# A minibinder interface on a phosphopantetheine-binding protein

A lone tyrosine on a loop marked the otherwise helical site examined on this phosphopantetheine-binding protein from Streptomycetaceae. All structures and binding effects described here were computed, and none was measured.

Target sequence: MSSKTDPEGIYFRRGGRDMNNQSTTGVSISTPDTHDVTAVTAAVVDVWADVLEVEPSTIDAGTSDFFELGGYSLLALQAIGRVLAAHGVDPDEAIELEGVLLNQLFETPTAAAQAACLVEHLTR

Starting minibinder, 66 residues: MAAIQRRIFENMKEEAENKPDVGEEIVEVPYGKFAAIAEKYDDPDLRELFEEVRRYREEFLARRRQ

In silico complex, binder last:
Amino acid sequence: MSSKTDPEGIYFRRGGRDMNNQSTTGVSISTPDTHDVTAVTAAVVDVWADVLEVEPSTIDAGTSDFFELGGYSLLALQAIGRVLAAHGVDPDEAIELEGVLLNQLFETPTAAAQAACLVEHLTR
Amino acid sequence: MAAIQRRIFENMKEEAENKPDVGEEIVEVPYGKFAAIAEKYDDPDLRELFEEVRRYREEFLARRRQ
């Protein structure tokens, strides 16, 4: 998570690296780190484990089926919402993307596939 | 968007009918999301879908009160 606030709290007027020390780090939520599908997959697995009340080690990201583990659409939405919030998706963007990700889960119900779909949308 | 949302609604209806223990939550919790999508996108297919969602929720909850 990159900082959302200016370290100096001063509005940006000049290249703040010299006098005001205001970082130009009004960094977009979509940093290169959100492209790490391995990290996103691990995050998805952790959320699934919590929502489904199983140990993360029981979930194989490539083969375990969310619905066979006891999931259903409401639990999937809860999991997706947590994953999106953890990756900086604001509520307005989340409305559409949650539907996309739930639909993807019906097609390919694995954590790795969901993570890949999320990363693909975040890098658009 | 409308096709995705309709697929989601159809799956949720099936789940609500097959999972009576959580059926009320299945119709209540996502209701606001369907409403928000119909409001955000001025799309007649999404408005029609939301009317179906609203009607289903009302009928489902009425049955549960019986």
């Amino acid at each position: 998570m990159s900082s959302k606030t200016d370290p100096e709290g001063i509005y940006f007027r000049r290249g703040g690296r010299d006098m005001n020390n205001q970082s130009t780090t009004g960094v977009s939520i979509s940093t290169p780190d959100t492209h790490d599908v391995t990290a996103v997959t691990a995050a998805v697995v952790d959320v699934w484990a919590d929502v489904l009340e199983v140990e993360p080690s029981t979930i194989d990201a490539g083969t375990s089926d969310f619905f066979e583990l006891g999931g259903y659409s409401l639990l999937a939405l809860q999991a997706i919402g947590r994953v999106l919030a953890a990756h900086g998706v604001d509520p307005d963007e989340a409305i559409e993307l949650e539907g996309v990700l739930l639909n993807q889960l019906f097609e390919t119900p694995t954590a790795a596939a969901q993570a890949a779909c999320l990363v693909e949308h975040l890098t658009r | 968007m409308a096709a995705i949302q309709r697929r989601i609604f159809e799956n949720m209806k099936e789940e609500a009918e097959n999972k009576p223990d959580v059926g009320e939550e299945i119709v209540e919790v996502p209701y606001g999301k369907f409403a928000a999508i119909a409001e955000k996108y001025d799309d007649p297919d999404l408005r029609e879908l939301f009317e179906e969602v609203r009607r289903y929720r009302e009928e489902f909850l009425a049955r549960r009160r019986q």

In the starting model, the binder's first helix ran along target Gly99, Leu102, Asn103 and Phe106 to target Ser73 and the tyrosine, Tyr72. Its second helix met target Tyr72, Leu74, Ile95, Glu96 and Glu98. Each candidate was built from, and compared with, the best design so far, termed the incumbent. Residues below belong to the binder unless assigned to the target.

## The first helix and adjoining loop

With Ile4→Ser, the modelled interface deteriorated. Isoleucine had rested against target Gly99 and Asn103. Serine instead hydrogen-bonded to that asparagine, which lost its bond to Arg7. Although the second helix gained contacts, the new polar interactions apparently did not make up for the lost packing.

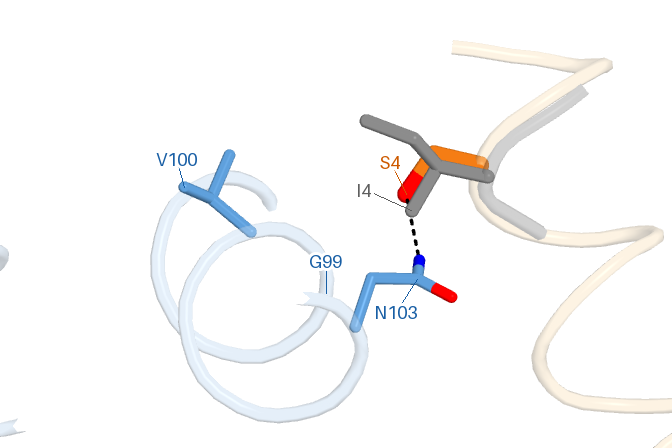
Ile4→Ser beside target Gly99, Val100 and Asn103, with the old side chain gray, the new one orange and target residues blue. In every panel, a dashed line is a polar contact in that particular model; the text follows the consensus of the predictions, so the two can differ.

A candidate combining Ile8→Thr, Glu15→Ser, Lys19→Leu and Val29→Thr ranked far lower and could not be placed reliably on the target. Ile8 had covered target Gly99, Leu102 and Phe106, Glu15 had hydrogen-bonded to target Ser73, and Lys19 and Val29 had met target Tyr72 and Leu74, respectively. No single change could be blamed.

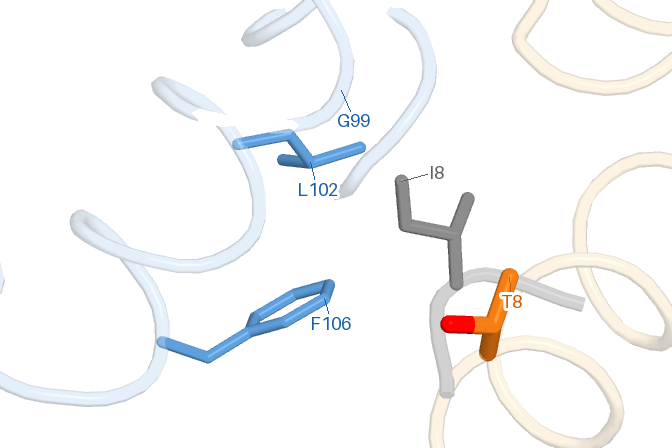
Ile8→Thr, overlaid on the earlier pose, with target Gly99, Leu102 and Phe106.

Glu15→Leu with Glu25→Asp was predicted to bind far worse, and its position was uncertain. Glu25 had only grazed target Leu74, whereas Glu15 had bonded to the backbone and side chain of target Ser73. A leucine side chain cannot form hydrogen bonds, making it the likelier cause.

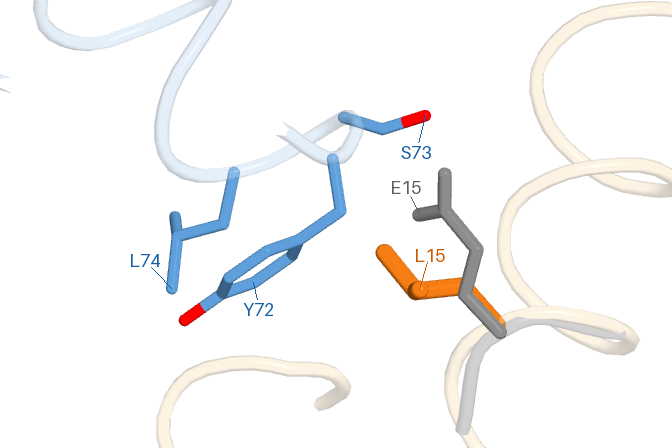
Glu15→Leu, overlaid on the earlier pose, with target Tyr72, Ser73 and Leu74.

Gln5→Thr, Asn11→Tyr, Lys19→Arg and Lys40→Ile together left the ranking essentially unchanged. Tyr11 lay against target Phe106 as asparagine had, Arg19 only brushed target Tyr72, and positions 5 and 40 remained peripheral. Arg7 lost its hydrogen bond to target Asn103. The starting design remained the incumbent.

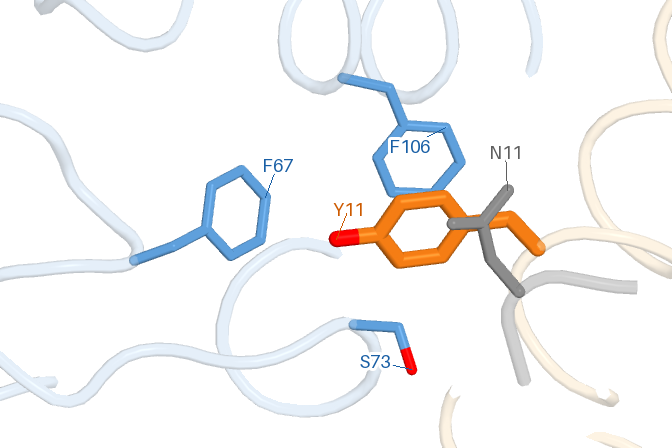
Asn11→Tyr beside target Phe67, Ser73 and Phe106.

## The second helix and the target's glutamates

Lys33→Leu was expected to reduce affinity sharply. Lysine had formed a salt bridge with target Glu98, and with neutral leucine no dependable binding arrangement emerged. Because the change stood alone, it suggested that this acidic part of the target needed a positive partner.

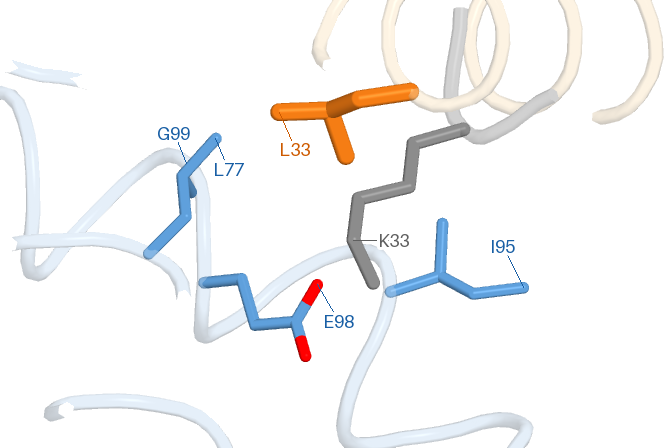
Lys33→Leu among target Leu77, Ile95, Glu98 and Gly99.

Tyr41→Phe improved the modelled interface and was carried forward. Removing the hydroxyl replaced a hydrogen bond to target Glu96 with packing against the same residue, while Met12 gained contact with target Leu77. The bond may have been worth little, since water competes effectively for a surface carboxylate.

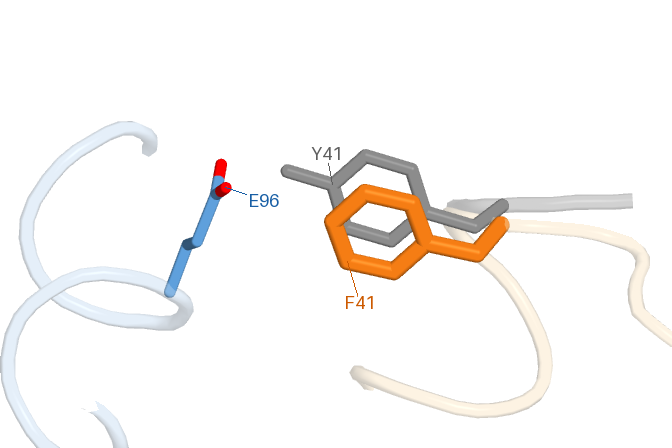
Tyr41→Phe beside target Glu96.

## Along the target helix from Ile95 to Phe106

Arg7→Asn with Glu15→Asp ranked far below the new incumbent. Arg7 had hydrogen-bonded to target Asn103, leaned on target Phe106 and formed a salt bridge with target Glu107, while Glu15 had held target Ser73. Both side chains became shorter, but without a trustworthy model of the complex the cause remained unclear.

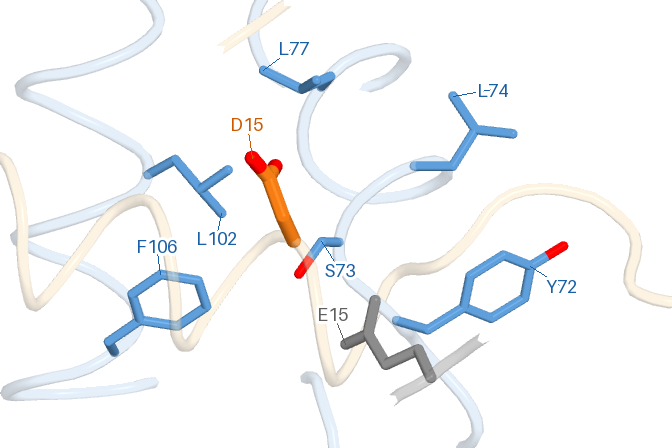
Glu15→Asp, overlaid on the earlier pose, with target residues including Tyr72, Ser73 and Phe106.

Arg7→Asn with Asn11→His was predicted to bind better and became the incumbent. Asn7 kept only the hydrogen bond to target Asn103, so the salt bridge was evidently dispensable. His11 set an aromatic ring against target Phe106. Ile8 gained contact with target Asn103, Pro30 reached target Leu74, and Lys33 replaced Met12 against target Leu77. The helices may have seated better, though neither change could be credited alone.

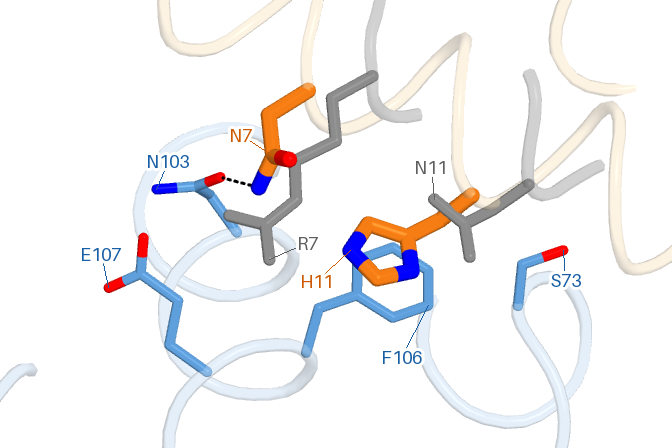
Arg7→Asn and Asn11→His with target Ser73, Asn103, Phe106 and Glu107.

Under His11→Asn and Glu15→Leu, the modelled interface deteriorated severely, leaving no credible placement. Asparagine had contacted target Phe106 in earlier incumbents, so suspicion fell mainly on leucine's inability to hydrogen-bond to target Ser73.

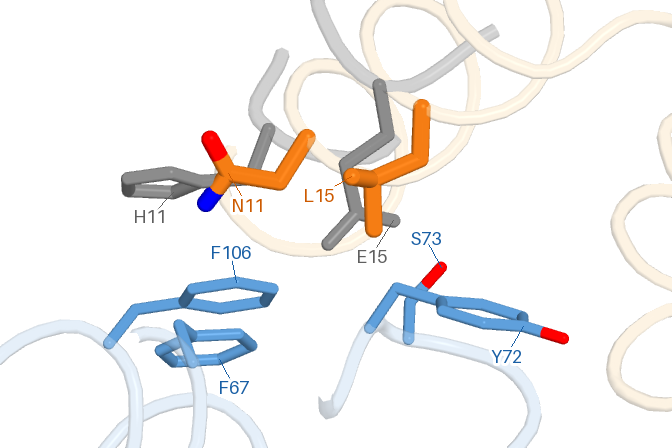
Glu15→Leu and His11→Asn with target Phe67, Tyr72, Ser73 and Phe106.

Gln5→Met with Ile37→Val ranked about level with the incumbent and was not retained. Position 5 still skimmed target Gly99. Isoleucine had pressed against target Ile95 and Glu96, whereas valine scarcely reached the former. New contacts, from Lys40 to target Ile95 and from Glu15 to target Phe106, may have compensated.

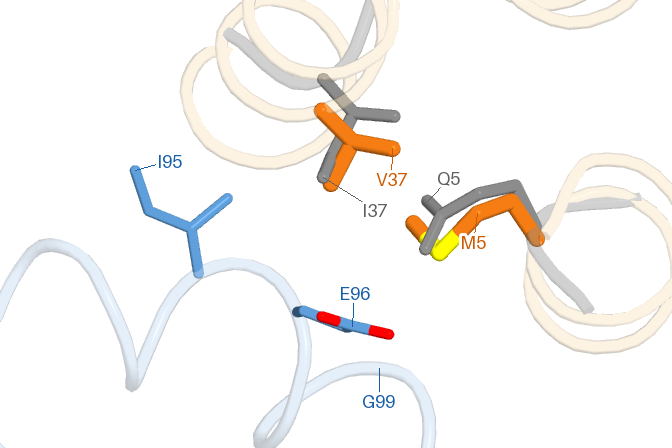
Ile37→Val and Gln5→Met with target Ile95, Glu96 and Gly99.

Ile8→Leu with Glu25→Val was expected to reduce affinity greatly. Leu8 kept contact with target Leu102 but lost target Gly99 and Asn103, and Ile4 also parted from that asparagine. Val25 met target Leu74 as Ile26 left it. Leucine branches farther from the backbone than isoleucine and may have fitted less well, although its effect was not isolated.

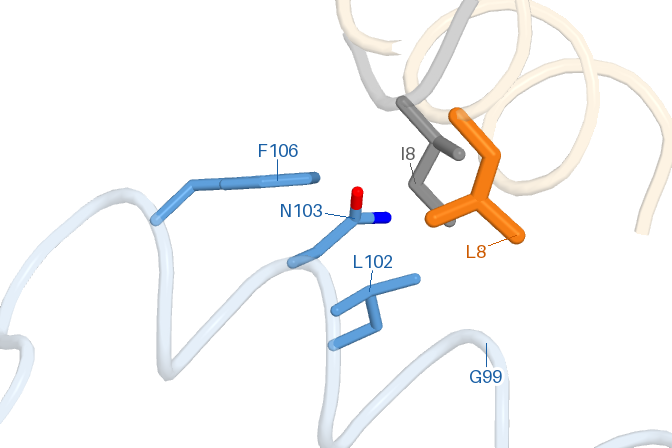
Ile8→Leu among target Gly99, Leu102, Asn103 and Phe106.

## Around target Tyr72 and Ser73, and the interface margins

The candidate carrying Glu15→Ser alone ranked far lower. Serine still bonded to the side chain of target Ser73, but lost the bond to its backbone and the packing against it and target Tyr72. Ile8, Met12 and Pro30 also shed contacts. A small hydroxyl apparently could not replace a carboxylate, whose oxygens can engage backbone and side chain together.

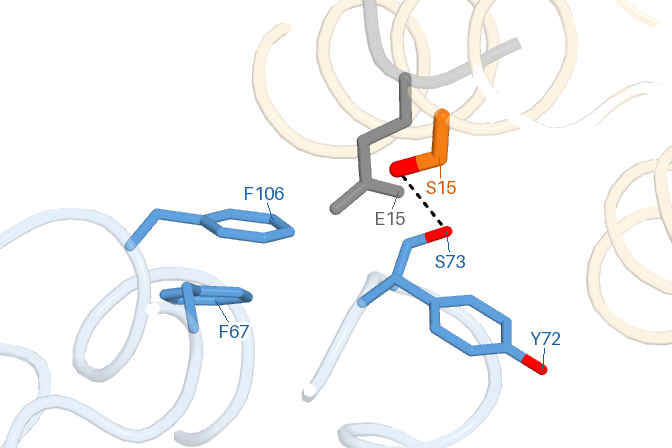
Glu15→Ser with target Phe67, Tyr72, Ser73 and Phe106.

Glu14→Ala, Glu15→Asp, Ile37→Val and Glu58→Asp were together expected to enhance affinity, and all passed into the incumbent. Asp15 preserved the backbone and side-chain bonds to target Ser73 and the contact with target Tyr72. Val37 and Lys40 lay against target Ile95, Pro30 shifted from target Leu74 to Leu77, and Lys33 added packing against target Glu98. Positions 14 and 58 made no lasting contact. The gain could not be apportioned, but Asn7 and Asp15, unfavorable as a pair earlier, were compatible in this background.

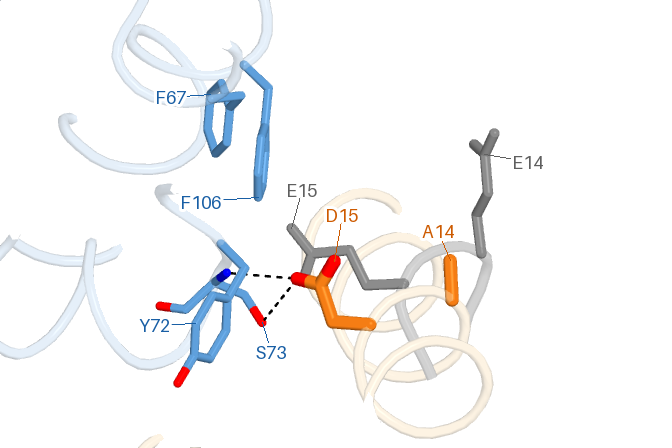
Glu15→Asp and Glu14→Ala with target Phe67, Tyr72, Ser73 and Phe106.

Asp15→Leu with Glu25→Gln was predicted to bind far worse, with no well-defined position on the target. Glu25 had been only marginally near target Leu74 and Gln78. As in the other leucine candidates at position 15, losing the carboxylate at target Ser73 was the probable cause.

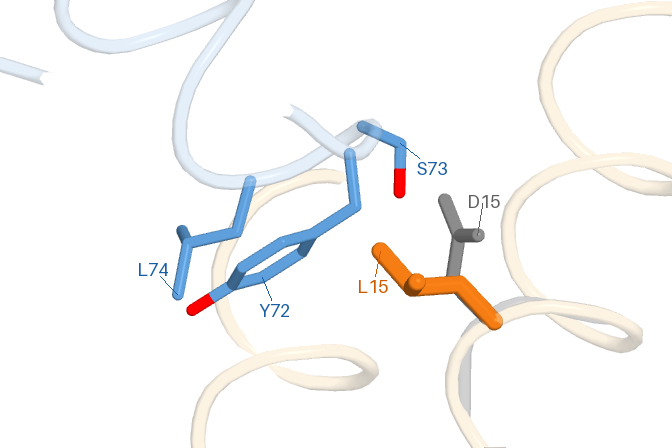
Asp15→Leu, overlaid on the earlier pose, with target Tyr72, Ser73 and Leu74.

Following Ile8→Val and Glu39→Arg, the modelled interface deteriorated markedly. Valine kept target Leu102 but exchanged target Gly99 for Asn103, and Asp15 slipped from target Tyr72, despite added contacts at Ile4, Ile26 and Lys40. Position 39 stayed clear of the target, yet its charge reversal could have mattered as much as the smaller side chain at position 8.

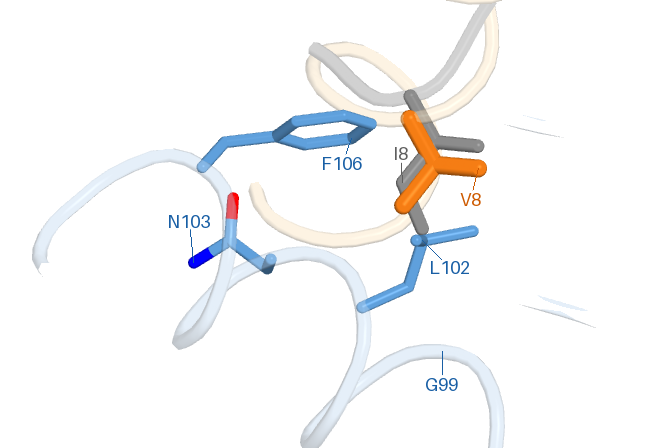
Ile8→Val among target Gly99, Leu102, Asn103 and Phe106.

Asn18→Ala with Glu39→Arg ranked far lower. Neither position engaged the target steadily before or after. Asp15 again lost target Tyr72, while Ile4, Ile26 and Pro30 gained packing. The contacts did not readily explain so large a decline, though Arg39 was common to this candidate and the previous one.

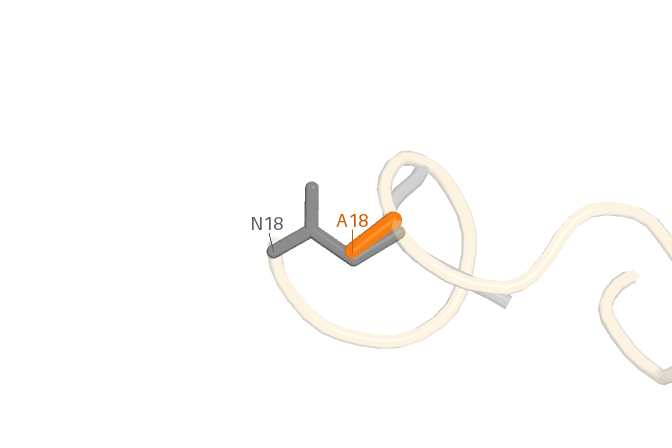
Asn18→Ala, with no target residue near enough to be drawn.

Lys19→Leu with Phe60→Tyr left predicted binding about the same, and the incumbent stood. Leucine in the binder's loop lay against target Tyr72 as lysine had, suggesting that this contact did not require a charge. Position 60, on the third helix, remained outside the interface.

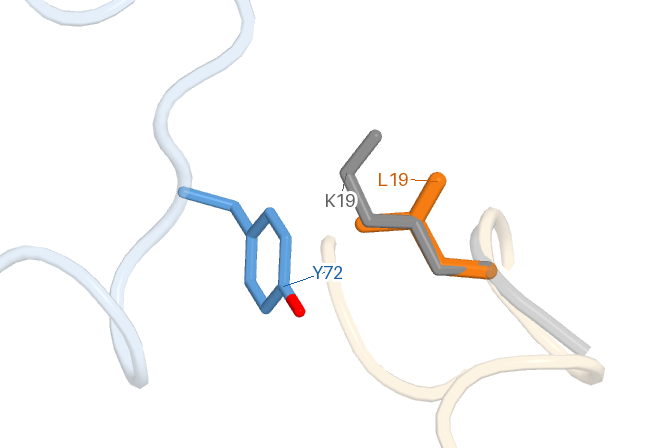
Lys19→Leu beside target Tyr72.

Pairing Lys19→Leu with Pro30→Ala made no appreciable difference to the ranking, and neither was adopted. Leu19 again met target Tyr72, while Ala30 gave up proline's contact with target Leu77. Asp15 and Lys33 lost packing, perhaps offset by Glu25 and Ile26 settling against target Leu74.

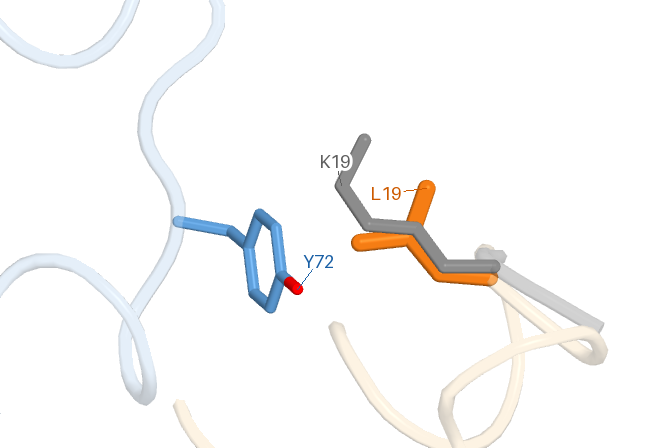
Lys19→Leu in this candidate, with target Tyr72.

## The interface as a whole

The best design carried Arg7→Asn, Asn11→His, Glu14→Ala, Glu15→Asp, Ile37→Val, Tyr41→Phe and Glu58→Asp. It ranked far higher than the start, and its interface was predicted with confidence.

Final sequence: MAAIQRNIFEHMKADAENKPDVGEEIVEVPYGKFAAVAEKFDDPDLRELFEEVRRYRDEFLARRRQ

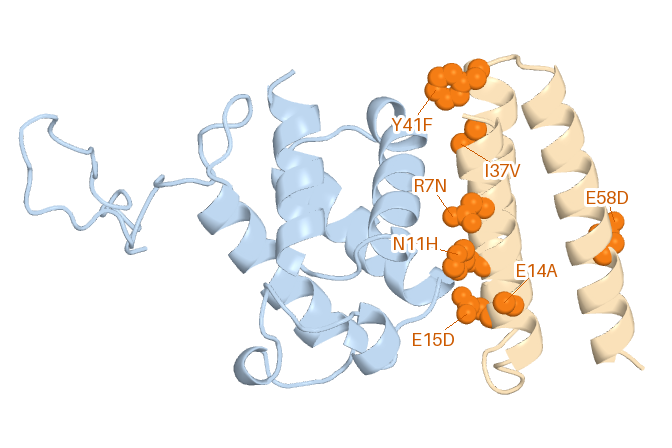
The final complex, with the target pale blue, the binder pale orange and side chains differing from the start as orange spheres.

The predictions favored two polar anchors, each supported by an isolated change: a carboxylate at position 15, bonded to the backbone and side chain of target Ser73, and Lys33, paired with target Glu98. Along the first helix they favored Ile4 against target Asn103, Ile8 over target Gly99 and Leu102, and, as a pair, Asn7 and His11 facing target Asn103 and Phe106. On the second helix, phenylalanine was preferred to tyrosine at position 41, opposite target Glu96. Val37 sufficed at target Ile95, beside a salt bridge from Lys40 to target Asp92. Val22, Ile26 and either lysine or leucine at position 19 supplied aliphatic surface around target Tyr72.

The predictions disfavored serine or leucine at position 15, leucine at 33 and serine at 4. With less certainty, because these changes were never tested alone, they also argued against replacing Ile8 or placing arginine at position 39.